A nanobody against a NIPSNAP domain protein

The starting design was a nanobody (VHH) of 113 residues, set against the helices and strands of a NIPSNAP domain-containing protein from Pseudomonadota. All structures and binding changes described here were computed, not measured.

Target sequence: MIIEQRTYTVKPGAVPAYLDFYMREAMEVQKRHLPNMIGYFSTEFGTLNQIIHMWGYADLDERARCRAELYADPAWQTAVKKLLEMIEVMESKILVPAPFSPIQ

Starting nanobody: QVQLQESGGGLVQPGGSLRLSCAASGTILALHANGWYRQAPGKERELVASINEDDYKVYAESVEGRFTISRDNVKNTLYLQMNSLKPEDTAMYYCRDMSQPSWGQGTQVTVSS

The two are predicted to dock like this:
């Protein structure tokens, strides 16, 4: 399994609004197309105003297929416009589990 | 360090077209989400169009169907094709590598009424 970690820096003070909008308008449509939400977090200490979320895929080909499906969904296109209005910085990393990781 | 050089702005009549360019160095645009933003006098900067690392594009409603974002990965350059321009599109336009907080100097687009 590979894991995509996405890290967003949102506008100062926007974490509660981001999470509320995501839960109400975006989460179900995203989970309909992406197979495995590992976790969805915000920062408590350190670099503030960050949302960190992780998704598991079998490989990069599955990631590409799932994300193509997601962006073809009109409900996602509507939701992602609103999320992008709150996001200032977006980063993504593809992670490979170490042999001793409890997530494989 | 990331450097972004916007160009291609200018004065145009309503209904006209412009193509904005953004040459980037110090980053590889194809590895990140990128965007075009604009700021009209007295208004906040707003996202106009974005293209992510998977080439999926998102547009503001005010420009959808008229503007097209694209990226040339060989030249490491982001583009915004603007058709059917309106006076309301008058603004300073900025490109951005959305993995970075930095801004370029922008390029002015003026649509005469």
């Amino acid at each position: 399994m590979i894991i995509e970690q996405r890290t967003y820096t949102v506008k100062p003070g926007a974490v509660p609004a981001y999470l509320d909008f995501y839960m109400r308008e975006a989460m179900e449509v995203q989970k309909r197309h992406l197979p495995n939400m590992i976790g969805y977090f915000s920062t408590e200490f350190g670099t503030l105003n960050q949302i960190i979320h992780m998704w598991g895929y079998a490989d990069l080909d599955e990631r590409a297929r799932c994300r193509a499906e997601l962006y073809a969904d009109p409900a996602w296109q509507t939701a992602v416009k609103k999320l992008l209005e709150m996001i200032e910085v977006m980063e993504s990393k593809i992670l490979v589990p170490a042999p001793f990781s409890p997530i494989q | 360090q990331v450097q972004l050089q916007e160009s291609g702005g200018g004065l145009v009549q309503p209904g006209g077209s412009l193509r904005l360019s953004c040459a980037a160095s110090g980053t590889i645009l194809a590895l990140h989400a990128n965007g075009w933003y604009r700021q009209a006098p007295g208004k906040e900067r707003e996202l106009v169009a974005s293209i992510n690392e998977d080439d999926y594009k998102v547009y503001a409603e005010s420009v959808e169907g008229r503007f097209t974002i694209s990226r040339d990965n060989v030249k490491n350059t982001l583009y915004l094709q603007m058709n059917s321009l309106k006076p309301e599109d008058t603004a300073m336009y900025y490109c951005r590598d959305m993995s970075q907080p930095s801004w370029g100097q922008g390029t002015q687009v003026t649509v005469s009424s």

Residues are numbered sequentially along each chain, not by an antibody scheme. In the binder's CDR2, Glu53 and Asp54 paired with target arginines, while Tyr56 and Val58 lay against the helices. In the framework, Leu47 touched target Leu84 and Glu64 paired with target Lys81. CDR3 met a target strand through Arg96 and Met98. Each trial made substitutions in the current lead, the best binder so far, and was judged against it.

Trial 1 made Val58→Glu and Arg96→Lys. The valine had rested on target Lys81 and Leu84, and the arginine had hydrogen-bonded to the backbone of target Glu88. Carrying both, the binder was predicted to attach less firmly. No reliable binding position emerged. A charge beside the leucine or the shorter reach of lysine could have been responsible.

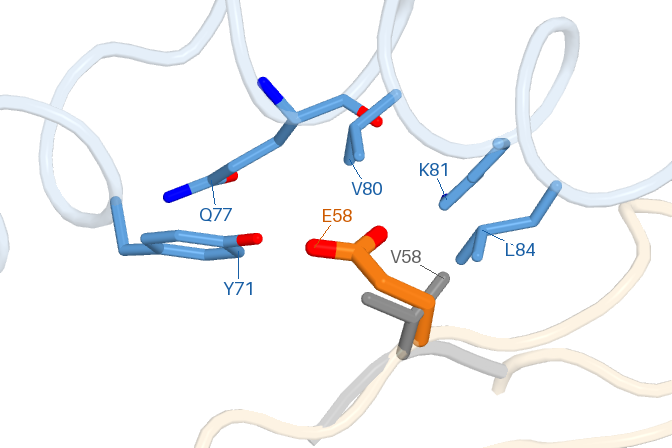
Val58→Glu near target Lys81 and Leu84, with the old side chain gray, the new one orange and target residues blue. The close-ups each come from a single predicted structure, whose polar contacts are dashed; the description keeps to bonds found in a majority of the models.

Trial 2 combined Tyr56→Phe, at a ring lying on target Arg67, Ala68 and Tyr71, with Val58→Asn, over target Lys81 and Leu84. The variant showed essentially no change in computed affinity, and the lead stood. Both new residues kept those partners, and the backbone of binder Tyr59 gained a hydrogen bond to target Lys81. The hydroxyl of Tyr56 appeared dispensable.

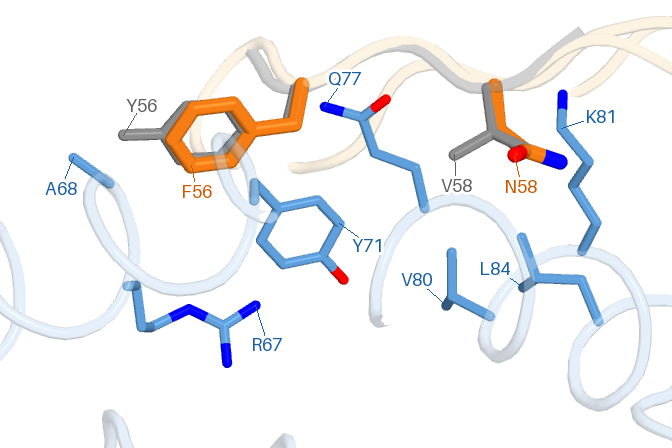
Tyr56→Phe and Val58→Asn with target Arg67, Ala68, Tyr71, Lys81 and Leu84.

Trial 3 made Glu53→Pro and Asp54→Phe. The glutamate had formed salt bridges with target Arg6 and Arg63, despite nearby target Glu4, and the aspartate with target Arg63 and Arg67. With these substitutions, affinity was expected to fall sharply. The binder could not be placed with confidence, plausibly because neither replacement could balance the arginines' charge.

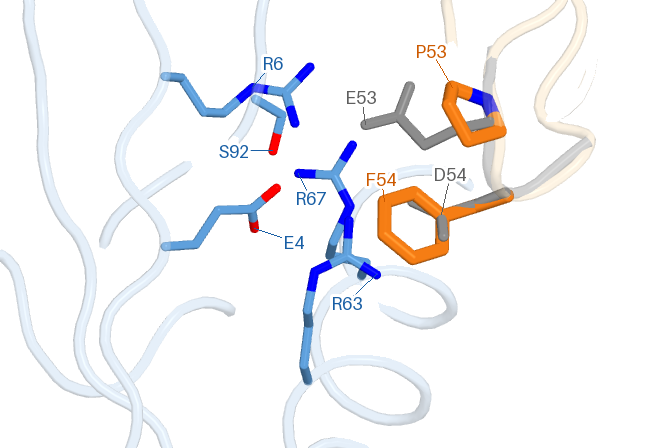
Glu53→Pro and Asp54→Phe laid onto the earlier pose, near target Arg6, Arg63 and Arg67.

Trial 4 tested Ala33→Met in CDR1 and Asn52→Asp in CDR2. The alanine had grazed target Met90, and the asparagine target Arg67 and Tyr71. The mutant's predicted binding was diminished. Yet Met33 pressed against target Leu84 and Met90, and Asp52 formed a salt bridge with target Arg67, so the contacts did not explain the loss.

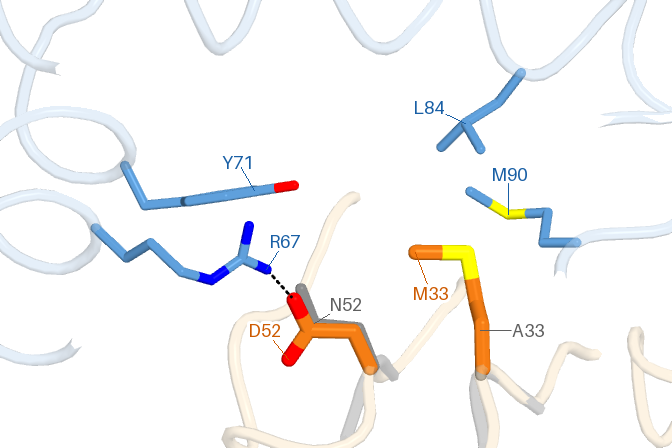
Ala33→Met and Asn52→Asp with target Arg67, Tyr71, Leu84 and Met90.

Trial 5 paired Tyr56→Ile, over target Arg67, Ala68 and Tyr71, with Ser99→Tyr, where the serine had skimmed target Val89, Met90 and Glu91. This binder was predicted to attach far less firmly, and its placement was uncertain. Isoleucine, which branches next to the backbone, may have fitted the helix poorly, or the new ring may have crowded the strand.

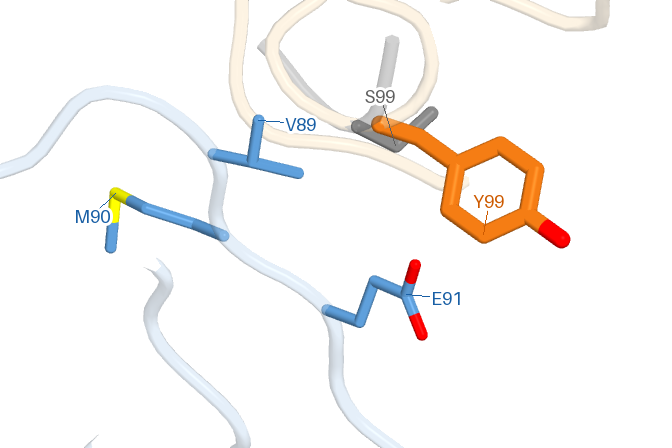
Ser99→Tyr laid onto the earlier pose, beside target Val89, Met90 and Glu91.

Trial 6 made Val58→Tyr, on target Lys81 and Leu84, and Ser99→Asn, at the fringe of the target strand. The variant registered a loss in computed affinity. Tyr58 kept the valine's partners and Asn99 met target Glu91, but binder Tyr56 traded target Ala68 for Val80. The added bulk may have displaced that neighbor.

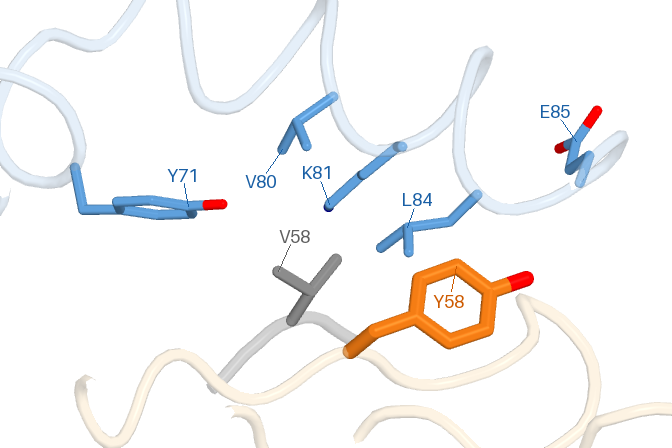
Val58→Tyr among target Tyr71, Val80, Lys81 and Leu84.

Trial 7 introduced Glu53→His and Tyr56→His, replacing the partner of target Arg6 and Arg63 and the ring on target Arg67, Ala68 and Tyr71. Affinity was expected to drop steeply, and no dependable arrangement was found. Histidine lacks glutamate's negative charge and offers less nonpolar surface than tyrosine, and either could have mattered.

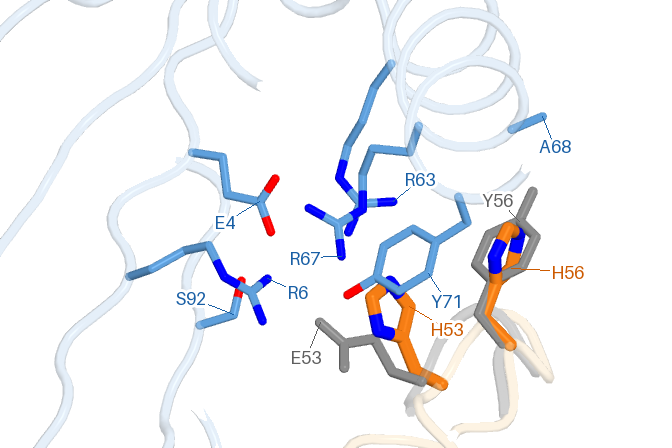
Glu53→His and Tyr56→His laid onto the earlier pose, near target Arg6, Arg63, Arg67 and Tyr71.

Trial 8 combined Asn52→Ile, Val58→Ile, Met98→Ala and Ser99→Val. The asparagine and serine had made only glancing contact, and the valine had sat on target Lys81 and Leu84. The methionine had leaned on target Met90, their backbones hydrogen-bonded. The mutant's modelled binding was greatly diminished, with no trustworthy placement. Shortening residue 98 probably cost packing, but no single cause could be separated out.

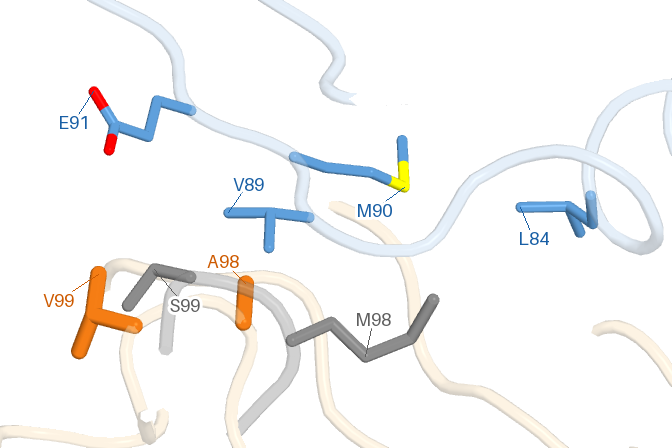
Met98→Ala and Ser99→Val laid onto the earlier pose, near target Val89, Met90 and Glu91.

Trial 9 made Ala33→Val and Ser50→Leu, at residues that had just brushed target Met90 and Leu84, respectively. Carrying these, the binder was predicted to hold less firmly. Both side chains now sat against those partners, and binder Val58 reached target Tyr71. The contacts gave no clear reason, though the larger groups may have been a strained fit.

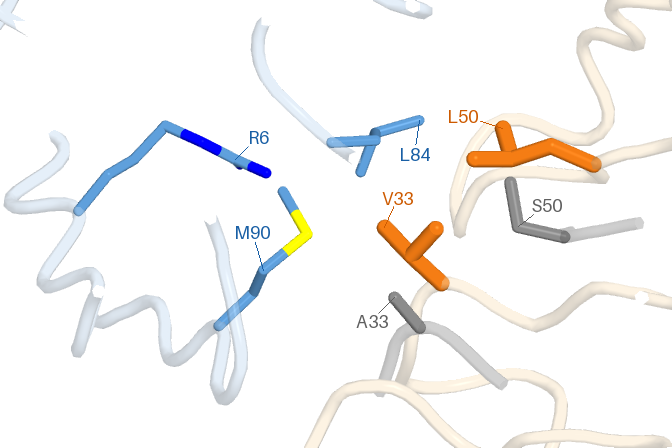
Ala33→Val and Ser50→Leu with target Leu84 and Met90.

Trial 10 tested Tyr59→Ala and Pro101→Arg. The tyrosine had lightly touched target Lys81, and the proline target Val89. The variant showed a gain in computed affinity and became the current lead. Ala59 remained peripheral, while Arg101 formed a salt bridge with target Glu88 and lay along Val89. That charge pairing was the likelier cause, although neither substitution was tested alone.

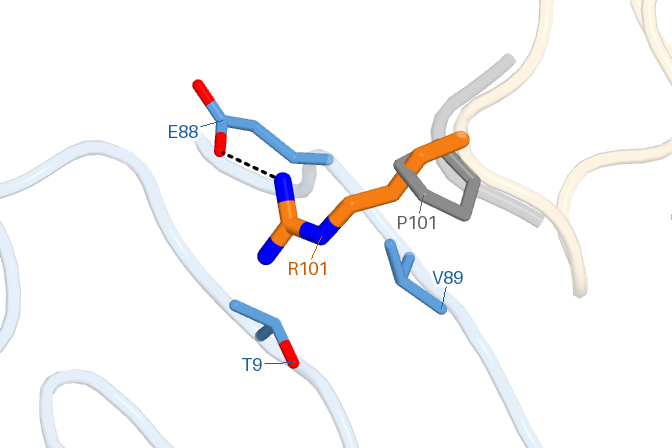
Pro101→Arg beside target Thr9, Glu88 and Val89.

Trial 11 made Tyr56→Leu, over target Arg67, Ala68 and Tyr71, and Lys57→Thr, at a residue with no lasting target contact. Affinity was expected to stay about level, so neither was kept. Leu56 retained the ring's partners, suggesting that aromaticity was unnecessary. The backbones of binder Thr57 and Ala59 bonded to target Gln77 and Lys81, respectively, and binder Val58 and Arg96 settled against target Tyr71 and Glu88, without evident net benefit.

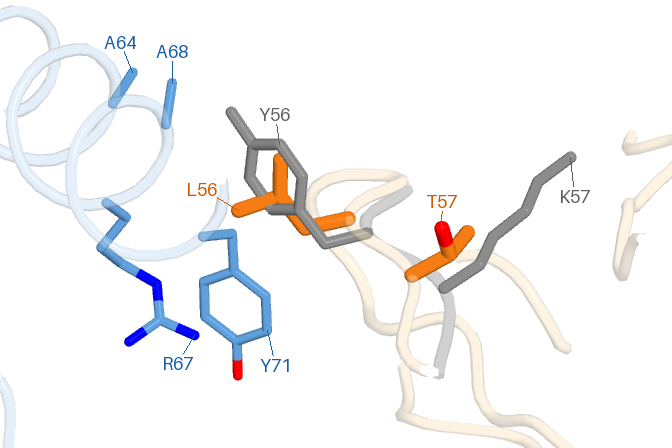
Tyr56→Leu and Lys57→Thr near target Arg67, Ala68 and Tyr71.

Trial 12 repeated Tyr56→Leu on that helix with Met98→Arg, at the residue resting on target Met90. The mutant's predicted binding was diminished. Arg98 kept the methionine's contacts, touched target Leu84 and hydrogen-bonded to the backbones of target Leu84 and Ile87. Those bonds may not have repaid the cost of bringing a charge onto a nonpolar surface. The Gln77 bond and the contact between binder Val58 and target Tyr71 recurred with Lys57 in place, so they seemed to follow from Leu56.

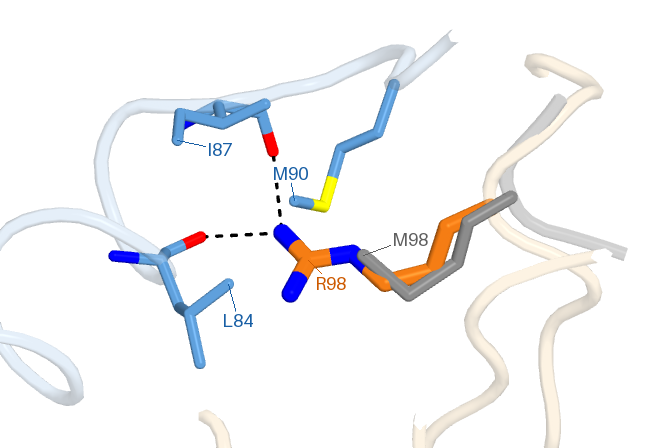
Met98→Arg with target Leu84, Ile87 and Met90.

Trial 13 made Tyr56→Leu and Met98→Arg again, adding Ala30→Ser and Ala33→Asp. Ala30 had made no regular target contact, and Ala33 had grazed target Met90. With all four, the binder was predicted to attach more firmly, and it became the current lead. Leu56 and Arg98 made the same contacts as before, and Asp33 lay against target Met90, though binder Arg101 left target Val89. The CDR1 pair thus turned a predicted loss into a gain. Since Ser30 stayed clear of the target, one inference was that Asp33 offset the charge of Arg98.

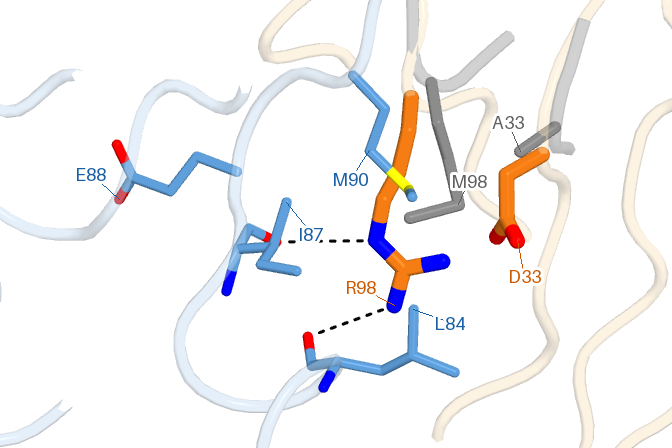
Met98→Arg and Ala33→Asp with target Leu84, Ile87, Glu88 and Met90.

Trial 14 paired Ser50→Thr, at the edge of target Leu84, with Lys57→Thr, whose backbone was now bonded to target Gln77. The variant showed a large gain in computed affinity and became the current lead. Thr50 nestled against target Leu84, Thr57 kept the backbone bond, and binder Arg101 regained target Val89, while binder Ala59, Arg96 and Arg98 each gave up some contact. Threonine's extra methyl at position 50 may have filled a space too small for the leucine of trial 9, though Thr57 could also have contributed.

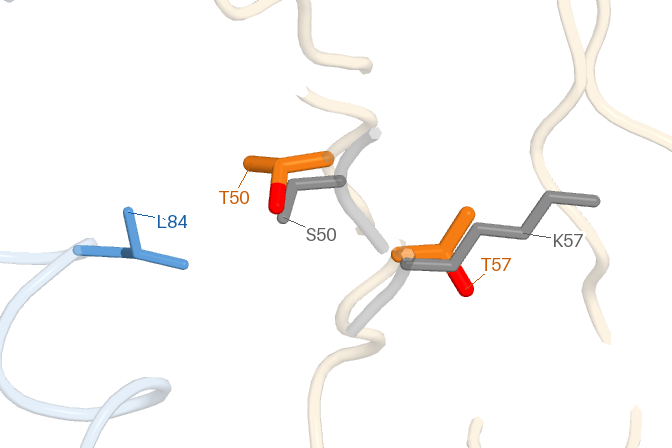
Ser50→Thr and Lys57→Thr, with target Leu84.

Trial 15 made Asp54→Trp and Thr57→Tyr. The aspartate had bridged target Arg63 and Arg67, and the threonine's backbone had bonded to target Gln77. Affinity was expected to decrease greatly, and the complex could not be modelled reliably. Losing the acid was a likely cause, perhaps compounded by the bulky rings.

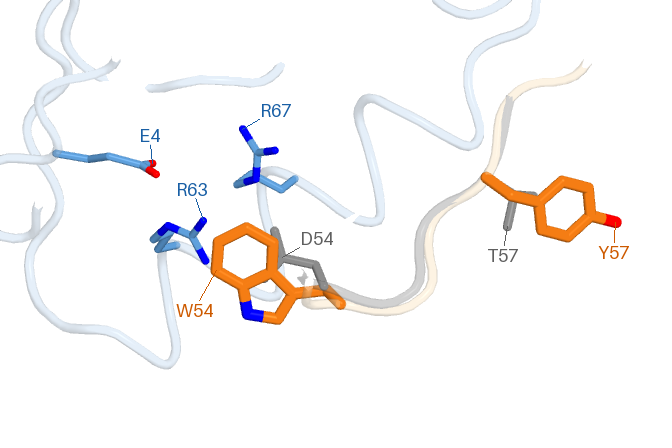
Asp54→Trp and Thr57→Tyr laid onto the earlier pose, near target Arg63 and Arg67.

Trial 16 tested Leu56→Ile and Val58→Ile. The leucine had covered target Arg67, Ala68 and Tyr71, and the valine target Tyr71, Val80, Lys81 and Leu84. The mutant's predicted binding was severely diminished. Ile58 kept the valine's partners, but Ile56 held only target Tyr71, and the Gln77 bond disappeared. As in trial 5, branching near the backbone seemed ill suited to position 56.

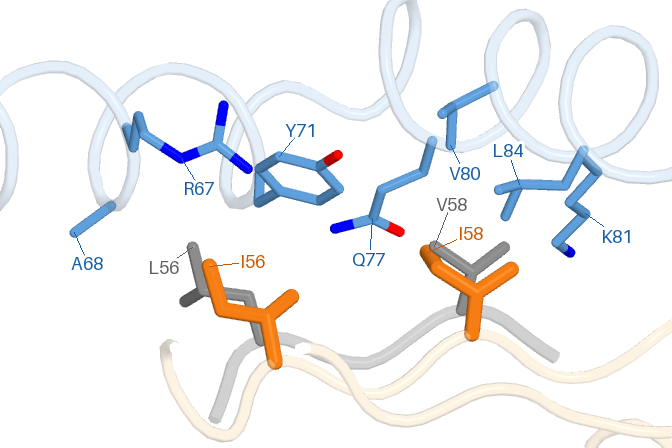
Leu56→Ile and Val58→Ile with target Arg67, Ala68, Tyr71, Gln77 and Leu84.

Trial 17 combined Asp54→Ser, between target Arg63 and Arg67, with Ser99→Val, which replaced a faint contact with target Val89 and Met90. This binder was predicted to attach less firmly. Val99 stayed marginal, Ser54 only brushed target Arg63, and binder Glu53 lost target Arg6. The aspartate therefore seemed to steady its neighbor as well as forming its own salt bridges.

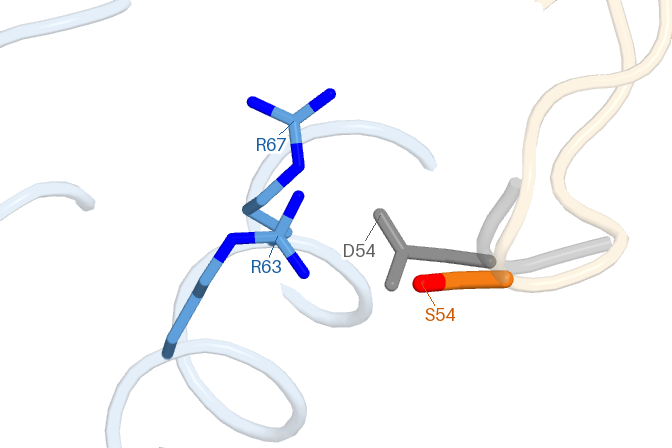
Asp54→Ser beside target Arg63 and Arg67.

Trial 18 made Asp54→Arg, facing the same target arginines, and Arg96→Lys, at the bond to the backbone of target Glu88. The variant showed a large loss in computed affinity. Arg54 scarcely met target Arg63 and Ala64, Lys96 lost the hydrogen bond, and binder Glu53 moved away from target Arg6 and Glu4. Charge repulsion probably contributed, and binder Arg98 returning to target Met90 did not compensate.

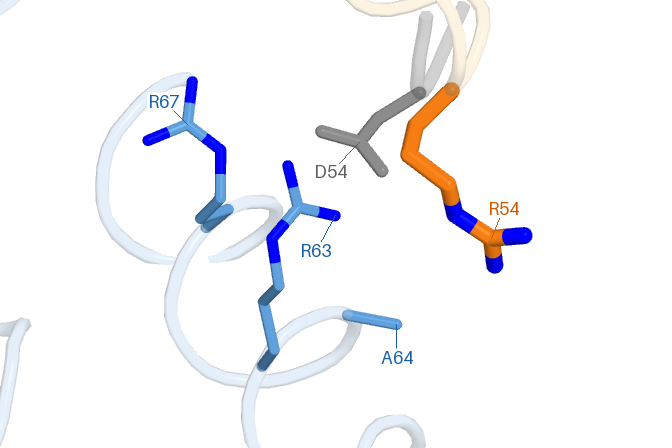
Asp54→Arg near target Arg63, Ala64 and Arg67.

Trial 19 paired Asp54→Asn, again at target Arg63 and Arg67, with Leu56→Tyr, over target Arg67, Ala68 and Tyr71. Affinity was expected to fall a long way. Asn54 formed no salt bridge, Tyr56 missed target Arg67, and binder Glu53 switched from target Arg6 to Arg67. The Gln77 bond was lost, and binder Val58 left target Tyr71. Asparagine resembles aspartate in shape, which pointed to the missing charge, though the restored ring may have shared the blame.

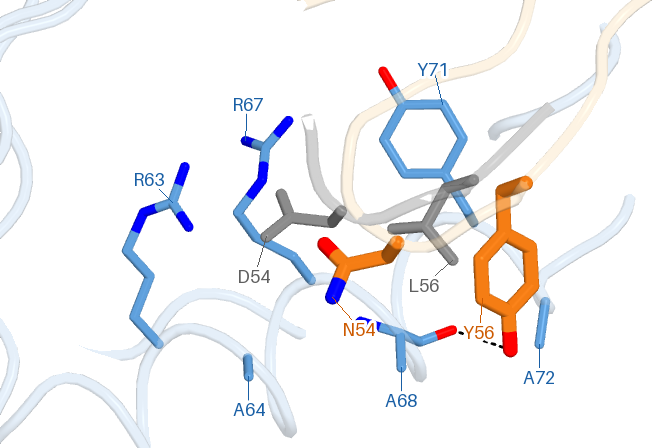
Asp54→Asn and Leu56→Tyr with target Arg63, Arg67, Ala68 and Tyr71.

The best design was that of trial 14, carrying Ala30→Ser, Ala33→Asp, Ser50→Thr, Tyr56→Leu, Lys57→Thr, Tyr59→Ala, Met98→Arg and Pro101→Arg. Its interface was modelled with confidence, and it was predicted to bind far better than the starting design.

Final nanobody: QVQLQESGGGLVQPGGSLRLSCAASGTILSLHDNGWYRQAPGKERELVATINEDDLTVAAESVEGRFTISRDNVKNTLYLQMNSLKPEDTAMYYCRDRSQRSWGQGTQVTVSS

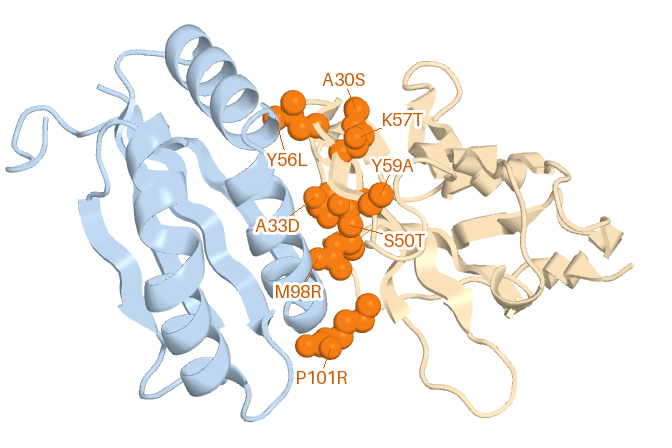
The final complex, with the target pale blue, the binder pale orange and side chains that differ from the start as orange spheres.

The predictions favored acids at binder positions 53 and 54, facing target Arg6, Arg63 and Arg67. Every variant that removed either fared worse, although each also carried another substitution. Along the helices, they favored leucine at 56 on target Arg67, Ala68 and Tyr71, with the backbone of Thr57 bonded to target Gln77. Around target Leu84 they favored compact side chains, Thr50 and Val58, alongside the unchanged Leu47 and the salt bridge from binder Glu64 to target Lys81.

At the strand, they favored arginines at binder positions 96 and 101 for the backbone and charge of target Glu88. Arginine at 98, bonded to the backbones of target Leu84, Ile87 and Met90, was favored only in company with Asp33 and Ser30. The choices to avoid, on these predictions, were neutral or positive residues at 53 and 54, isoleucine at 56, lysine at 96 and larger nonpolar groups at 33, 50 and 58, even where they added contact.